# A nanobody on the strands and loops of a GNAT acetyltransferase

The surface this nanobody covers is a stretch of strands and connecting loops, with acidic side chains set among hydrophobic ones. It belongs to an acetyltransferase (GNAT) domain-containing protein from Bacillales. All structures and outcomes here are computed by a model, and none is measured.

Target sequence: MQYYKLQAEELKELGYLNNEVVFGIDQFIGNPNLFNKGYGTIMVCKFIELIINITDAEIIIVDPEFSNERAIRCYEKCGFTKVKTINNESALLMEFINTEI

Starting nanobody (VHH): QVQLQESGGGLVAAGGSLRLSCAASGNISSIFSAGWYRQAPGKERELVASITSRGNTYYADSVKGRFTISRDNAKNTVYLAMASLKPEDTAVYYCAARPARRRKEVYPDPERIYYWGQGTQVTVSS

Backbone model:
Amino acid sequence: MQYYKLQAEELKELGYLNNEVVFGIDQFIGNPNLFNKGYGTIMVCKFIELIINITDAEIIIVDPEFSNERAIRCYEKCGFTKVKTINNESALLMEFINTEI
Amino acid sequence: QVQLQESGGGLVAAGGSLRLSCAASGNISSIFSAGWYRQAPGKERELVASITSRGNTYYADSVKGRFTISRDNAKNTVYLAMASLKPEDTAVYYCAARPARRRKEVYPDPERIYYWGQGTQVTVSS
Repeated sequence: MQYYKLQAEELKELGYLNNEVVFGIDQFIGNPNLFNKGYGTIMVCKFIELIINITDAEIIIVDPEFSNERAIRCYEKCGFTKVKTINNESALLMEFINTEI
Repeated sequence: QVQLQESGGGLVAAGGSLRLSCAASGNISSIFSAGWYRQAPGKERELVASITSRGNTYYADSVKGRFTISRDNAKNTVYLAMASLKPEDTAVYYCAARPARRRKEVYPDPERIYYWGQGTQVTVSS
């Protein structure tokens, strides 16, 4: 998994304030068996902790395919909440809010 | 439910000062991030200033050095101090803010990231 900082144009397009510190993580479509055993959830949660510890992230986002219920549930277990559909309703924007600042 | 209430607008002579307040109420523990927008007649709404959860600030070029955004987390209030006001600052000023969310709660309005106040008029006479 990789992460990246959103630029001002992306922030505006998604509806965030232009100076919010928002990081996206690249979607990781893991082995279905690992998700079934909870490895995907553990990996995502650990990756969020890493981002929070090494960056100034205020918000972390993901955009799983809207039909990918397993990935959506995995993200929700890690503290992501649903925000809105994007990409002509093909993806779901989800966000994790860093409230420990 | 979160409600935002702006106050502090009014009529002021050019060169004068005003302080706008935006108080958040309802079931809210703190404001996470907030911004002030303005809209003059016939113009699009524009972001004037914003403050993030870490306290980072942004100002539009037209107001840099004259306006200051700040907040008081104990009062769930965001301020816009406006100095050296010009007639072109005349507009309705709107507060937008989002609360810190409780963990795992469903968004009450999934297509709305920010709550908005009803606006307060600022009029700067020449």

Residues are numbered sequentially along each chain, without an antibody numbering scheme. Each step makes changes to the nanobody and compares the result with the reference, the best design so far. A variant is carried forward only if it ranks better.

## CDR2 and the aromatic side chains

What do N56Y and Y114F do to the starting design? They are predicted to destabilize the complex. In CDR2, Tyr56 keeps the backbone hydrogen bond to target Asn19 and also reaches target Val21 and Asp56. In CDR3, Phe114 still lies against target Leu17, but gives up tyrosine's contact with target Tyr16 and its hydrogen bonds to target Glu20 and the Leu17 backbone. The missing hydroxyl may cost more than Tyr56 adds.

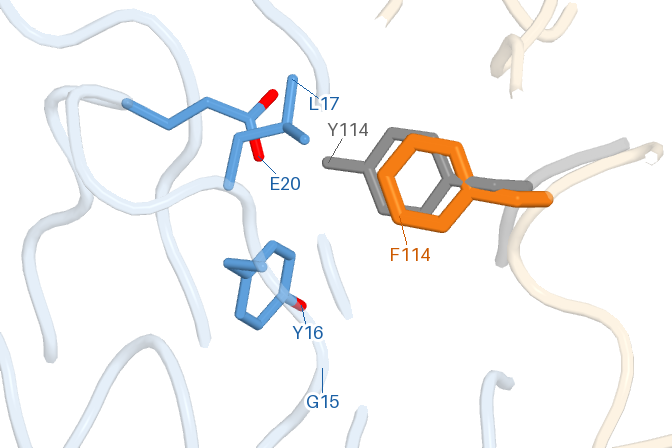
Y114F beside target Tyr16, Leu17 and Glu20, with the old side chain gray, the new one orange and target residues blue. Throughout, dashed lines are the polar contacts of just the one model drawn; the text goes by what most predictions agree on, which may be fewer bonds.

How do T52N and Y107I fare? Predicted affinity is lower. Asn52 in CDR2 preserves threonine's contacts with target Asn19 and Glu58 and adds a hydrogen bond to the Asn19 backbone. In CDR3, Ile107 loses tyrosine's faint contact with target Lys82, and Arg98 leaves target Ile97. These contacts do not clearly explain the decline.

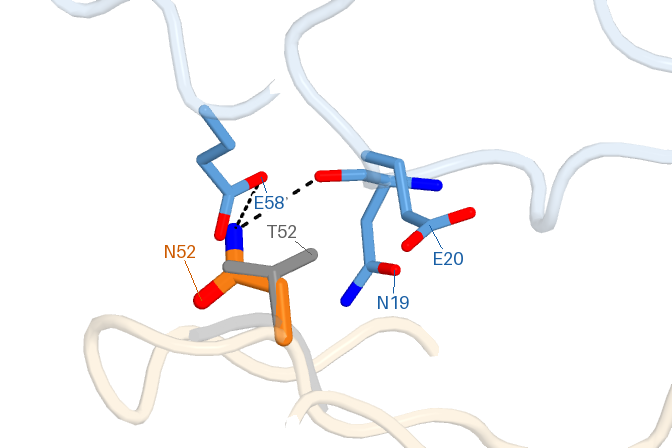
T52N with target Asn19, Glu20 and Glu58.

What follows from S53E and T57I, both in CDR2? The variant ranks far worse, and the model cannot place it reliably. Ser53 donates hydrogen bonds to target Glu58, whereas Thr57 only grazes target Asn19. A glutamate at 53 would bring extra bulk and a negative charge beside that acid, making it the likelier cause.

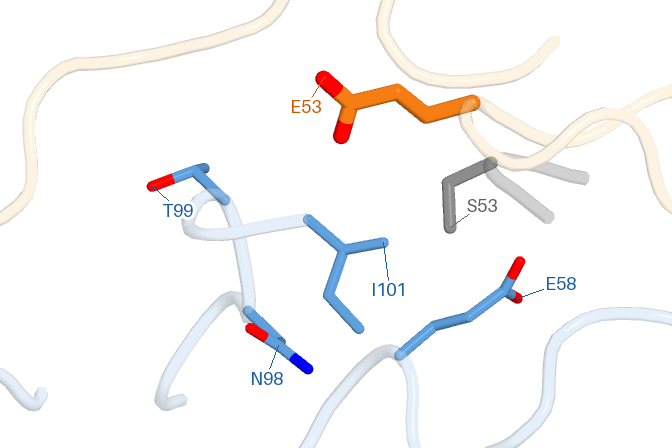
S53E near target Glu58, Asn98, Thr99 and Ile101.

What about F32W with Y58R? The pair is predicted to be very harmful, leaving the binding mode uncertain. In the reference, Phe32 of CDR1 nestles against target Glu58, Ile59 and Ile97, while Tyr58 of CDR2 covers target Asn18 and Asn19. Tryptophan may be too large for the first site, or arginine a poor substitute for a flat ring at the second.

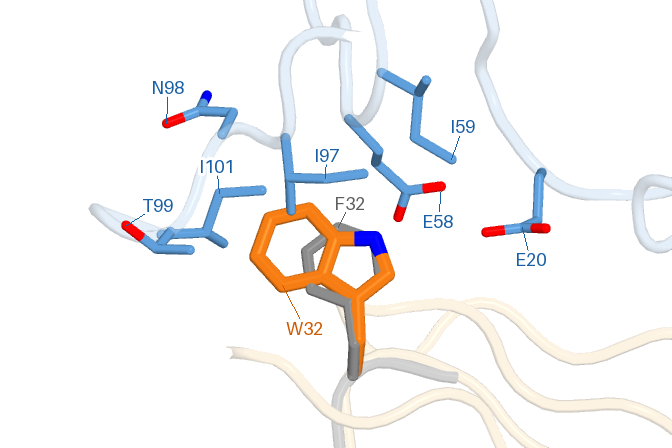
F32W, laid onto the reference pose, among target Glu58, Ile59 and Ile97.

## CDR1 and the long CDR3 loop

How does the design respond to S29D and P110F? It ranks better and becomes the reference. Position 29 in CDR1 has no lasting target contact before or after. In CDR3, Pro110 brushes target Lys84, and Phe110 finds no consistent partner in this prediction. Framework Leu47 does gain contact with target Leu17, but the contacts at the changed positions leave the improvement unexplained.

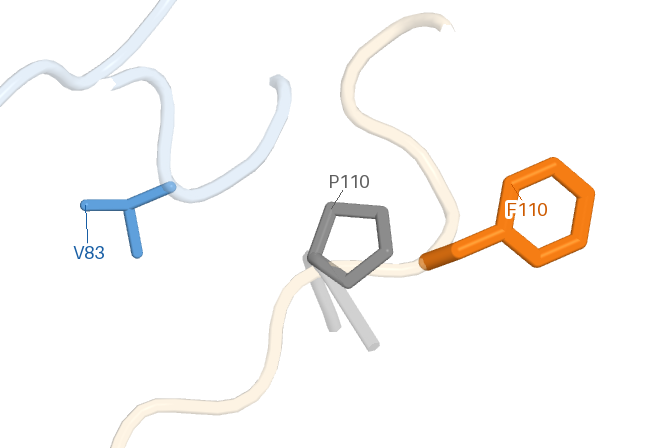
P110F near target Val83.

What is the effect of S33Y and A100W? Predicted affinity is much lower, and no dependable pose emerges. Ser33 in CDR1 makes a hydrogen bond to target Glu20, and Ala100 in CDR3 sits just within reach of target Ile97 and Thr99. Both small residues become large aromatics, so crowding is plausible at either site, and the serine's bond is probably forfeited.

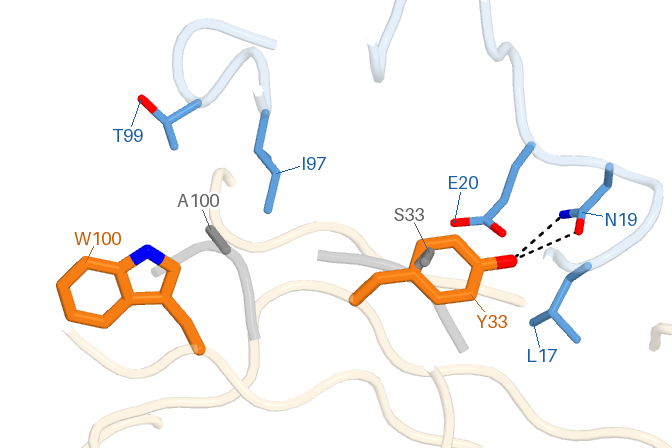
S33Y and A100W with target Leu17, Asn19, Glu20, Ile97 and Thr99.

Where do A34L and D109N leave the design? It is far inferior by the score, with its position on the target unresolved. Ala34 in CDR1 has only marginal contact with target Leu17, and Asp109 in CDR3 has no regular partner. Lost contacts therefore explain little; a disturbance of the nanobody's own shape is one possibility.

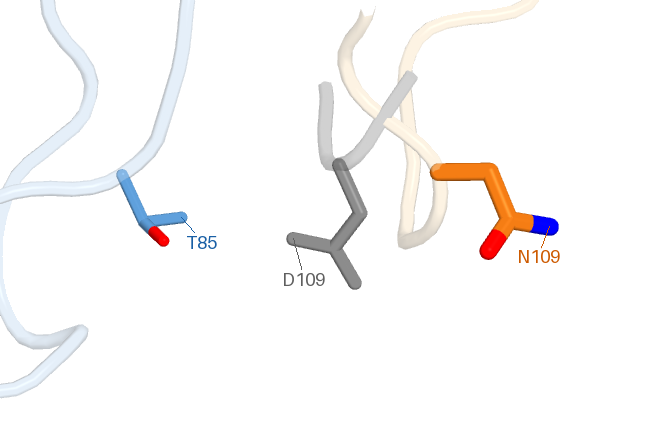
D109N near target Thr85.

What comes of Y58Q and P108W? The variant ranks worse. Trp108 gives CDR3 new contacts with target Phe66, Lys82 and Leu92, where proline had none that persisted. However, Gln58 retains only target Asn19 and lets go of Asn18, while framework Leu47 loses target Leu17. As with Y58R, removing the ring may matter, although losing a proline could also loosen CDR3.

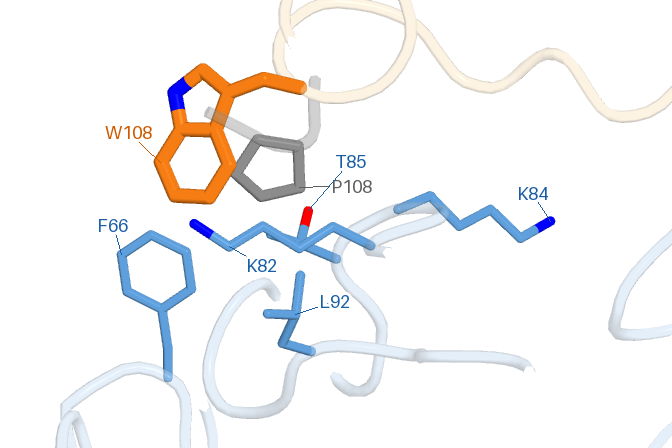
P108W beside target Phe66, Lys82 and Leu92.

## Around target Glu58 and Val83

How do S53F and I113E compare with the reference? They are predicted to destabilize the complex severely, and the model settles on no trustworthy pose. Phenylalanine replaces the small serine bonded to target Glu58 with a bulky ring. Glutamate puts a charge where Ile113 of CDR3 rests against target Gly15, Tyr16 and Val83. Crowding at the first site or a poorly solvated charge at the second could each be responsible.

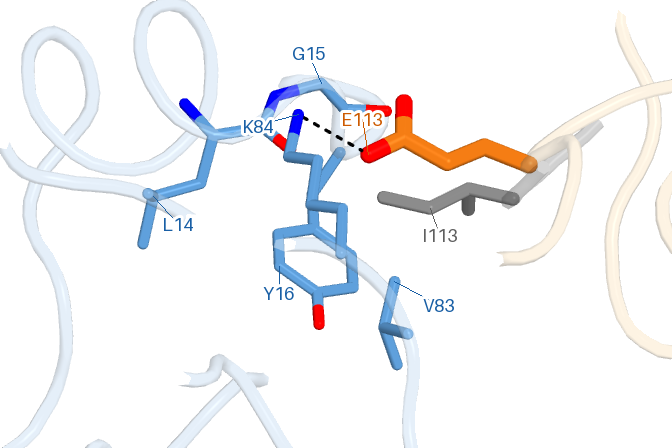
I113E with target Gly15, Tyr16 and Val83.

What happens with A34G and T57P? The design ranks far worse and cannot be positioned with confidence. Ala34 and Thr57 lie only at the fringes of target Leu17 and Asn19, respectively. Glycine frees the backbone, while proline restricts it and removes an amide hydrogen, so the damage may come through the shape of CDR1 or CDR2.

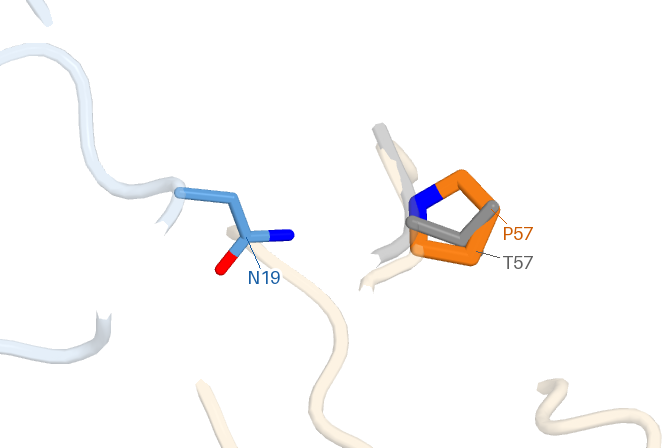
T57P near target Asn19.

How does the interface take R54E and R102N? Predicted affinity falls steeply, and the pose is indeterminate. Arg54 in CDR2 hydrogen-bonds to the backbone of target Asp56 and Ala57 and lies along target Asp56, Glu58 and Ile101. Arg102 in CDR3 merely skims target Glu95. Reversing the charge at 54, between acidic residues, is the more obvious liability, though both changes remove positive charge.

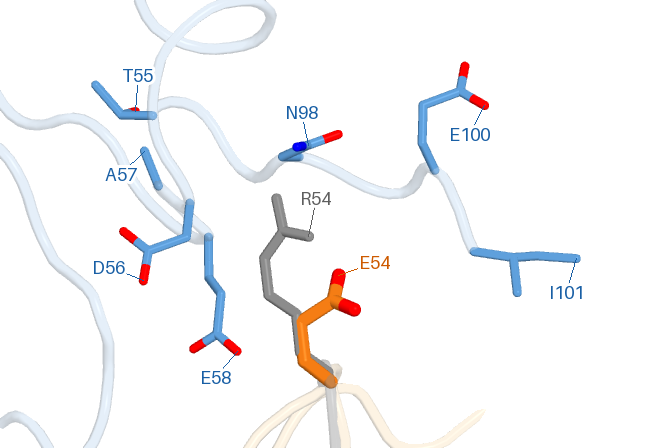
R54E among target Asp56, Ala57, Glu58 and Ile101.

What do S53A and I113L bring? They are predicted to stabilize the complex, and this variant is the new reference. Ala53 trades serine's hydrogen bond to target Glu58 for simple contact, while Thr52 loses its packing against that residue. Leu113 meets target Gly15, Tyr16 and Val83, just as isoleucine does. Small size thus seems more important than a hydroxyl at 53, and leucine preserves the hydrophobic fit at 113. Neither change can be credited alone.

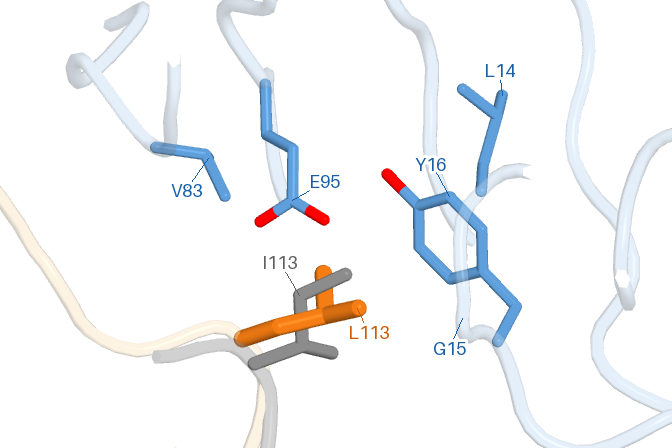
I113L beside target Gly15, Tyr16 and Val83.

What is the result of T57I with F110Y? The design is superior by the score and takes over as the reference. Ile57, like threonine, hardly reaches target Asn19. In the outgoing reference, Phe110 has come to lie against target Lys82, Val83, Lys84 and Leu92; Tyr110 keeps all but Lys84. Neighboring Asp109 gains a salt bridge to target Lys82, which may help despite its new proximity to the like charge of target Glu76. That T57I is tolerated here also points to S53E as the trouble in their earlier pairing.

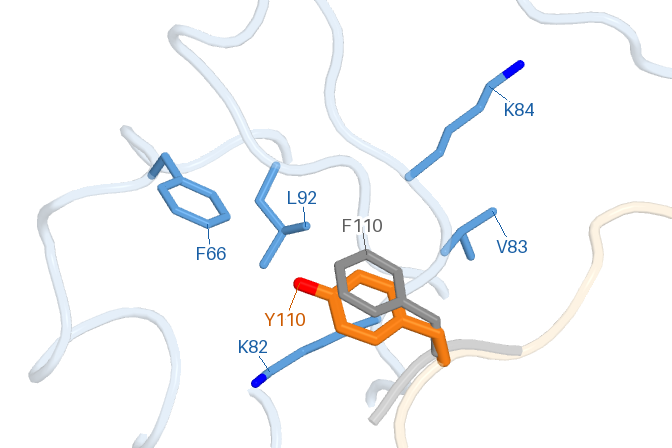
F110Y with target Lys82, Val83, Lys84 and Leu92.

## Phe32 and the end of CDR3

How do G35R and Y114D perform? They are predicted to be strongly harmful. Arg35 in CDR1 presses against target Leu17, which glycine scarcely reaches, but Asp114 keeps none of tyrosine's contacts with target Tyr16, Leu17 and Glu20. The bond from Ser33 to target Glu20 and the contact of framework Tyr37 with target Leu17 also vanish. Aspartate is probably too short and repelled by Glu20, and arginine may crowd the same patch.

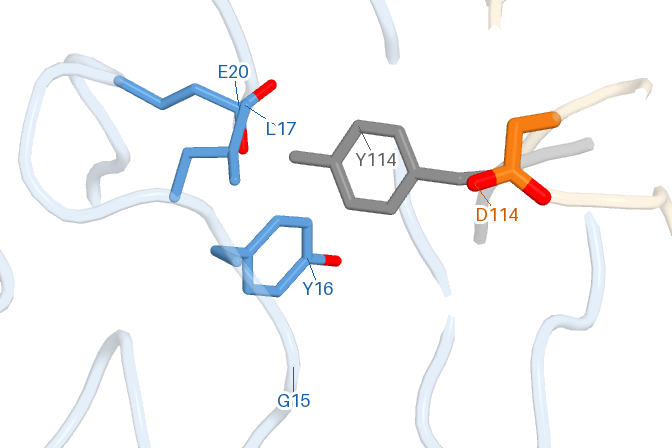
Y114D near target Tyr16, Leu17 and Glu20.

What about A53M together with Y114Q? The variant ranks far worse, with no convincing placement. Methionine lengthens a side chain that, as alanine, just meets target Glu58 and Ile101. Glutamine can donate hydrogen bonds but lacks the ring that Tyr114 lays against target Tyr16 and Leu17. Either loss of fit is plausible, and removing the charge seen in Y114D does not rescue this pair.

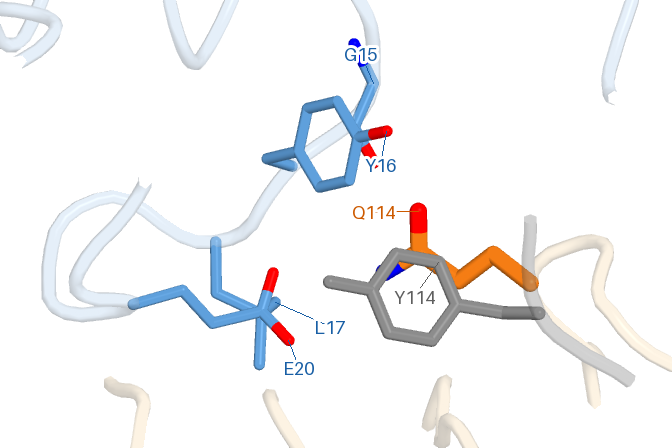
Y114Q near target Tyr16, Leu17 and Glu20.

What do F32N and A53H do? Predicted affinity is far lower. Phe32 spans target Glu58, Ile59, Ile97 and Ile101, whereas Asn32 only brushes Ile97. His53 contacts target Glu58 and Ile97 and hydrogen-bonds to the backbone of target Glu58 and Asn98. The nanobody shifts, however, with Ser33 losing target Glu20 and both Leu47 and Ser50 losing target Leu17. The new bonds apparently cannot repay those losses.

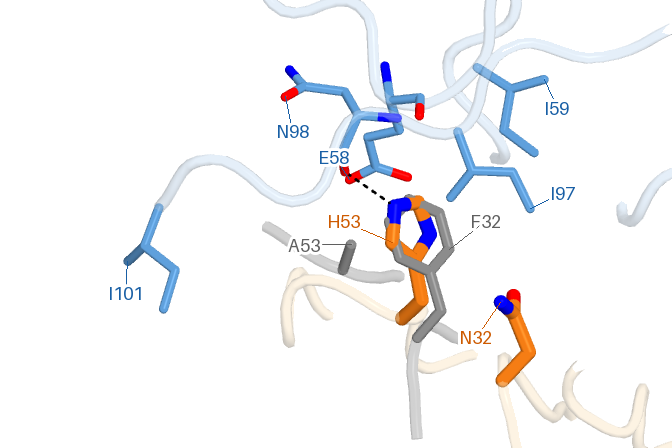
F32N and A53H among target Glu58, Ile59, Ile97, Asn98 and Ile101.

How does the design fare with F32L and E111L? It is far inferior by the score. Leu32 holds only target Ile97. In CDR3, Leu111 loses glutamate's backbone-to-backbone hydrogen bond with target Lys82 and just skirts target Lys84. The pose shifts again, parting Ser33 from target Glu20 and Leu47 from target Leu17 and Asn18. Similar shifts with Asn32 and Leu32 suggest that phenylalanine's ring helps seat the nanobody, though neither change is tested alone.

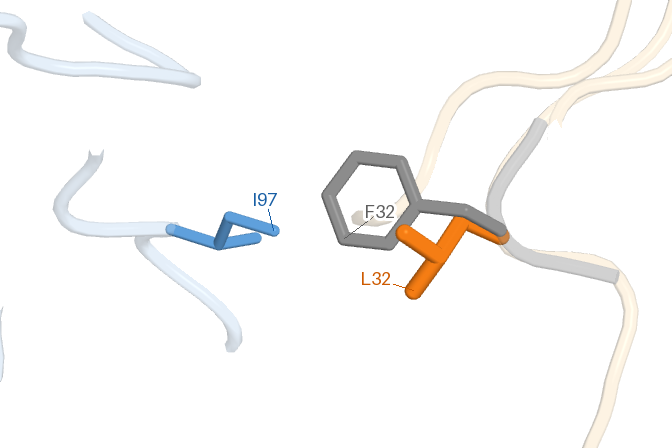
F32L beside target Ile97, with the old binder laid onto the new pose.

What is the outcome of L113D and Y114D? They are predicted to destabilize the complex greatly. Asp113 abandons target Gly15, Tyr16 and Val83 and ends up near the like charge of target Glu95. Asp114 has no stable partner, and framework Tyr37 and Leu47 both lose target Leu17. Adjacent acids appear ill suited to a hydrophobic patch bordered by glutamates.

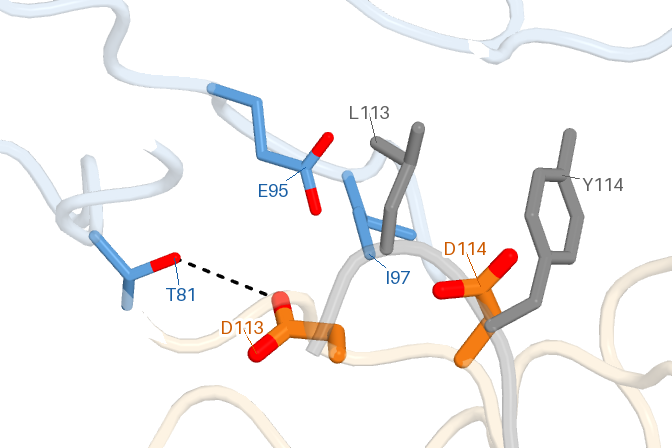
L113D and Y114D with target Thr81, Glu95 and Ile97, the old binder laid onto the new pose.

## The complex as a whole

The best design is the reference reached with T57I and F110Y. It differs from the start by S29D, S53A, T57I, P110Y and I113L, ranks far better, and has a confidently predicted interface.

Final nanobody: QVQLQESGGGLVAAGGSLRLSCAASGNIDSIFSAGWYRQAPGKERELVASITARGNIYYADSVKGRFTISRDNAKNTVYLAMASLKPEDTAVYYCAARPARRRKEVYPDYERLYYWGQGTQVTVSS

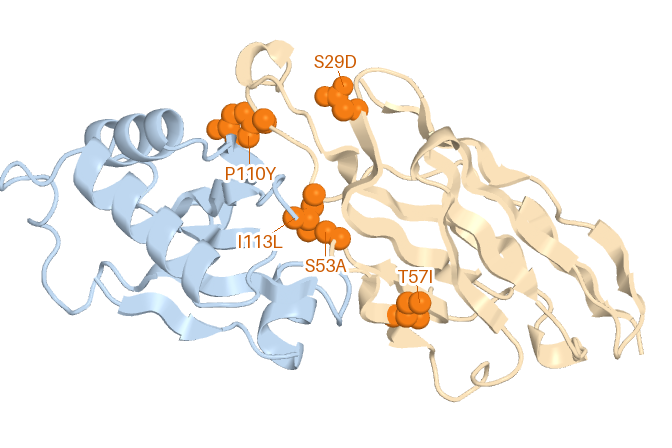
The whole final complex, with the target pale blue, the nanobody pale orange and the side chains that differ from the start as orange spheres.

## What this target wants

Because the changes come in pairs, preferences at single positions are inferences. Around target Tyr16, Leu17 and Glu20, the predictions favor tyrosine at nanobody position 114, offering both a ring and a hydroxyl. They also favor an aliphatic residue at 113, reaching target Val83, and a small hydrogen-bond donor at 33. Framework Tyr37 and Leu47, with Ser50, complete the cover over target Leu17, while Tyr58 covers target Asn18 and Asn19.

Around target Glu58, they favor phenylalanine at 32, threonine at 52, a small residue at 53 and arginine at 54. Along CDR3, the best design pairs Arg98 with target Glu95, and Asp109 and the Glu111 backbone with target Lys82. An aromatic residue at 110 lies over target Val83 and Leu92.

The predictions argue against acids at 53, 54, 113 and 114, bulk at 33 or 53, proline at 57, and replacing Phe32, Ala34 or Tyr58. They favor keeping the contacts around target Leu17, Glu20 and Glu58 intact over gaining new ones at their expense.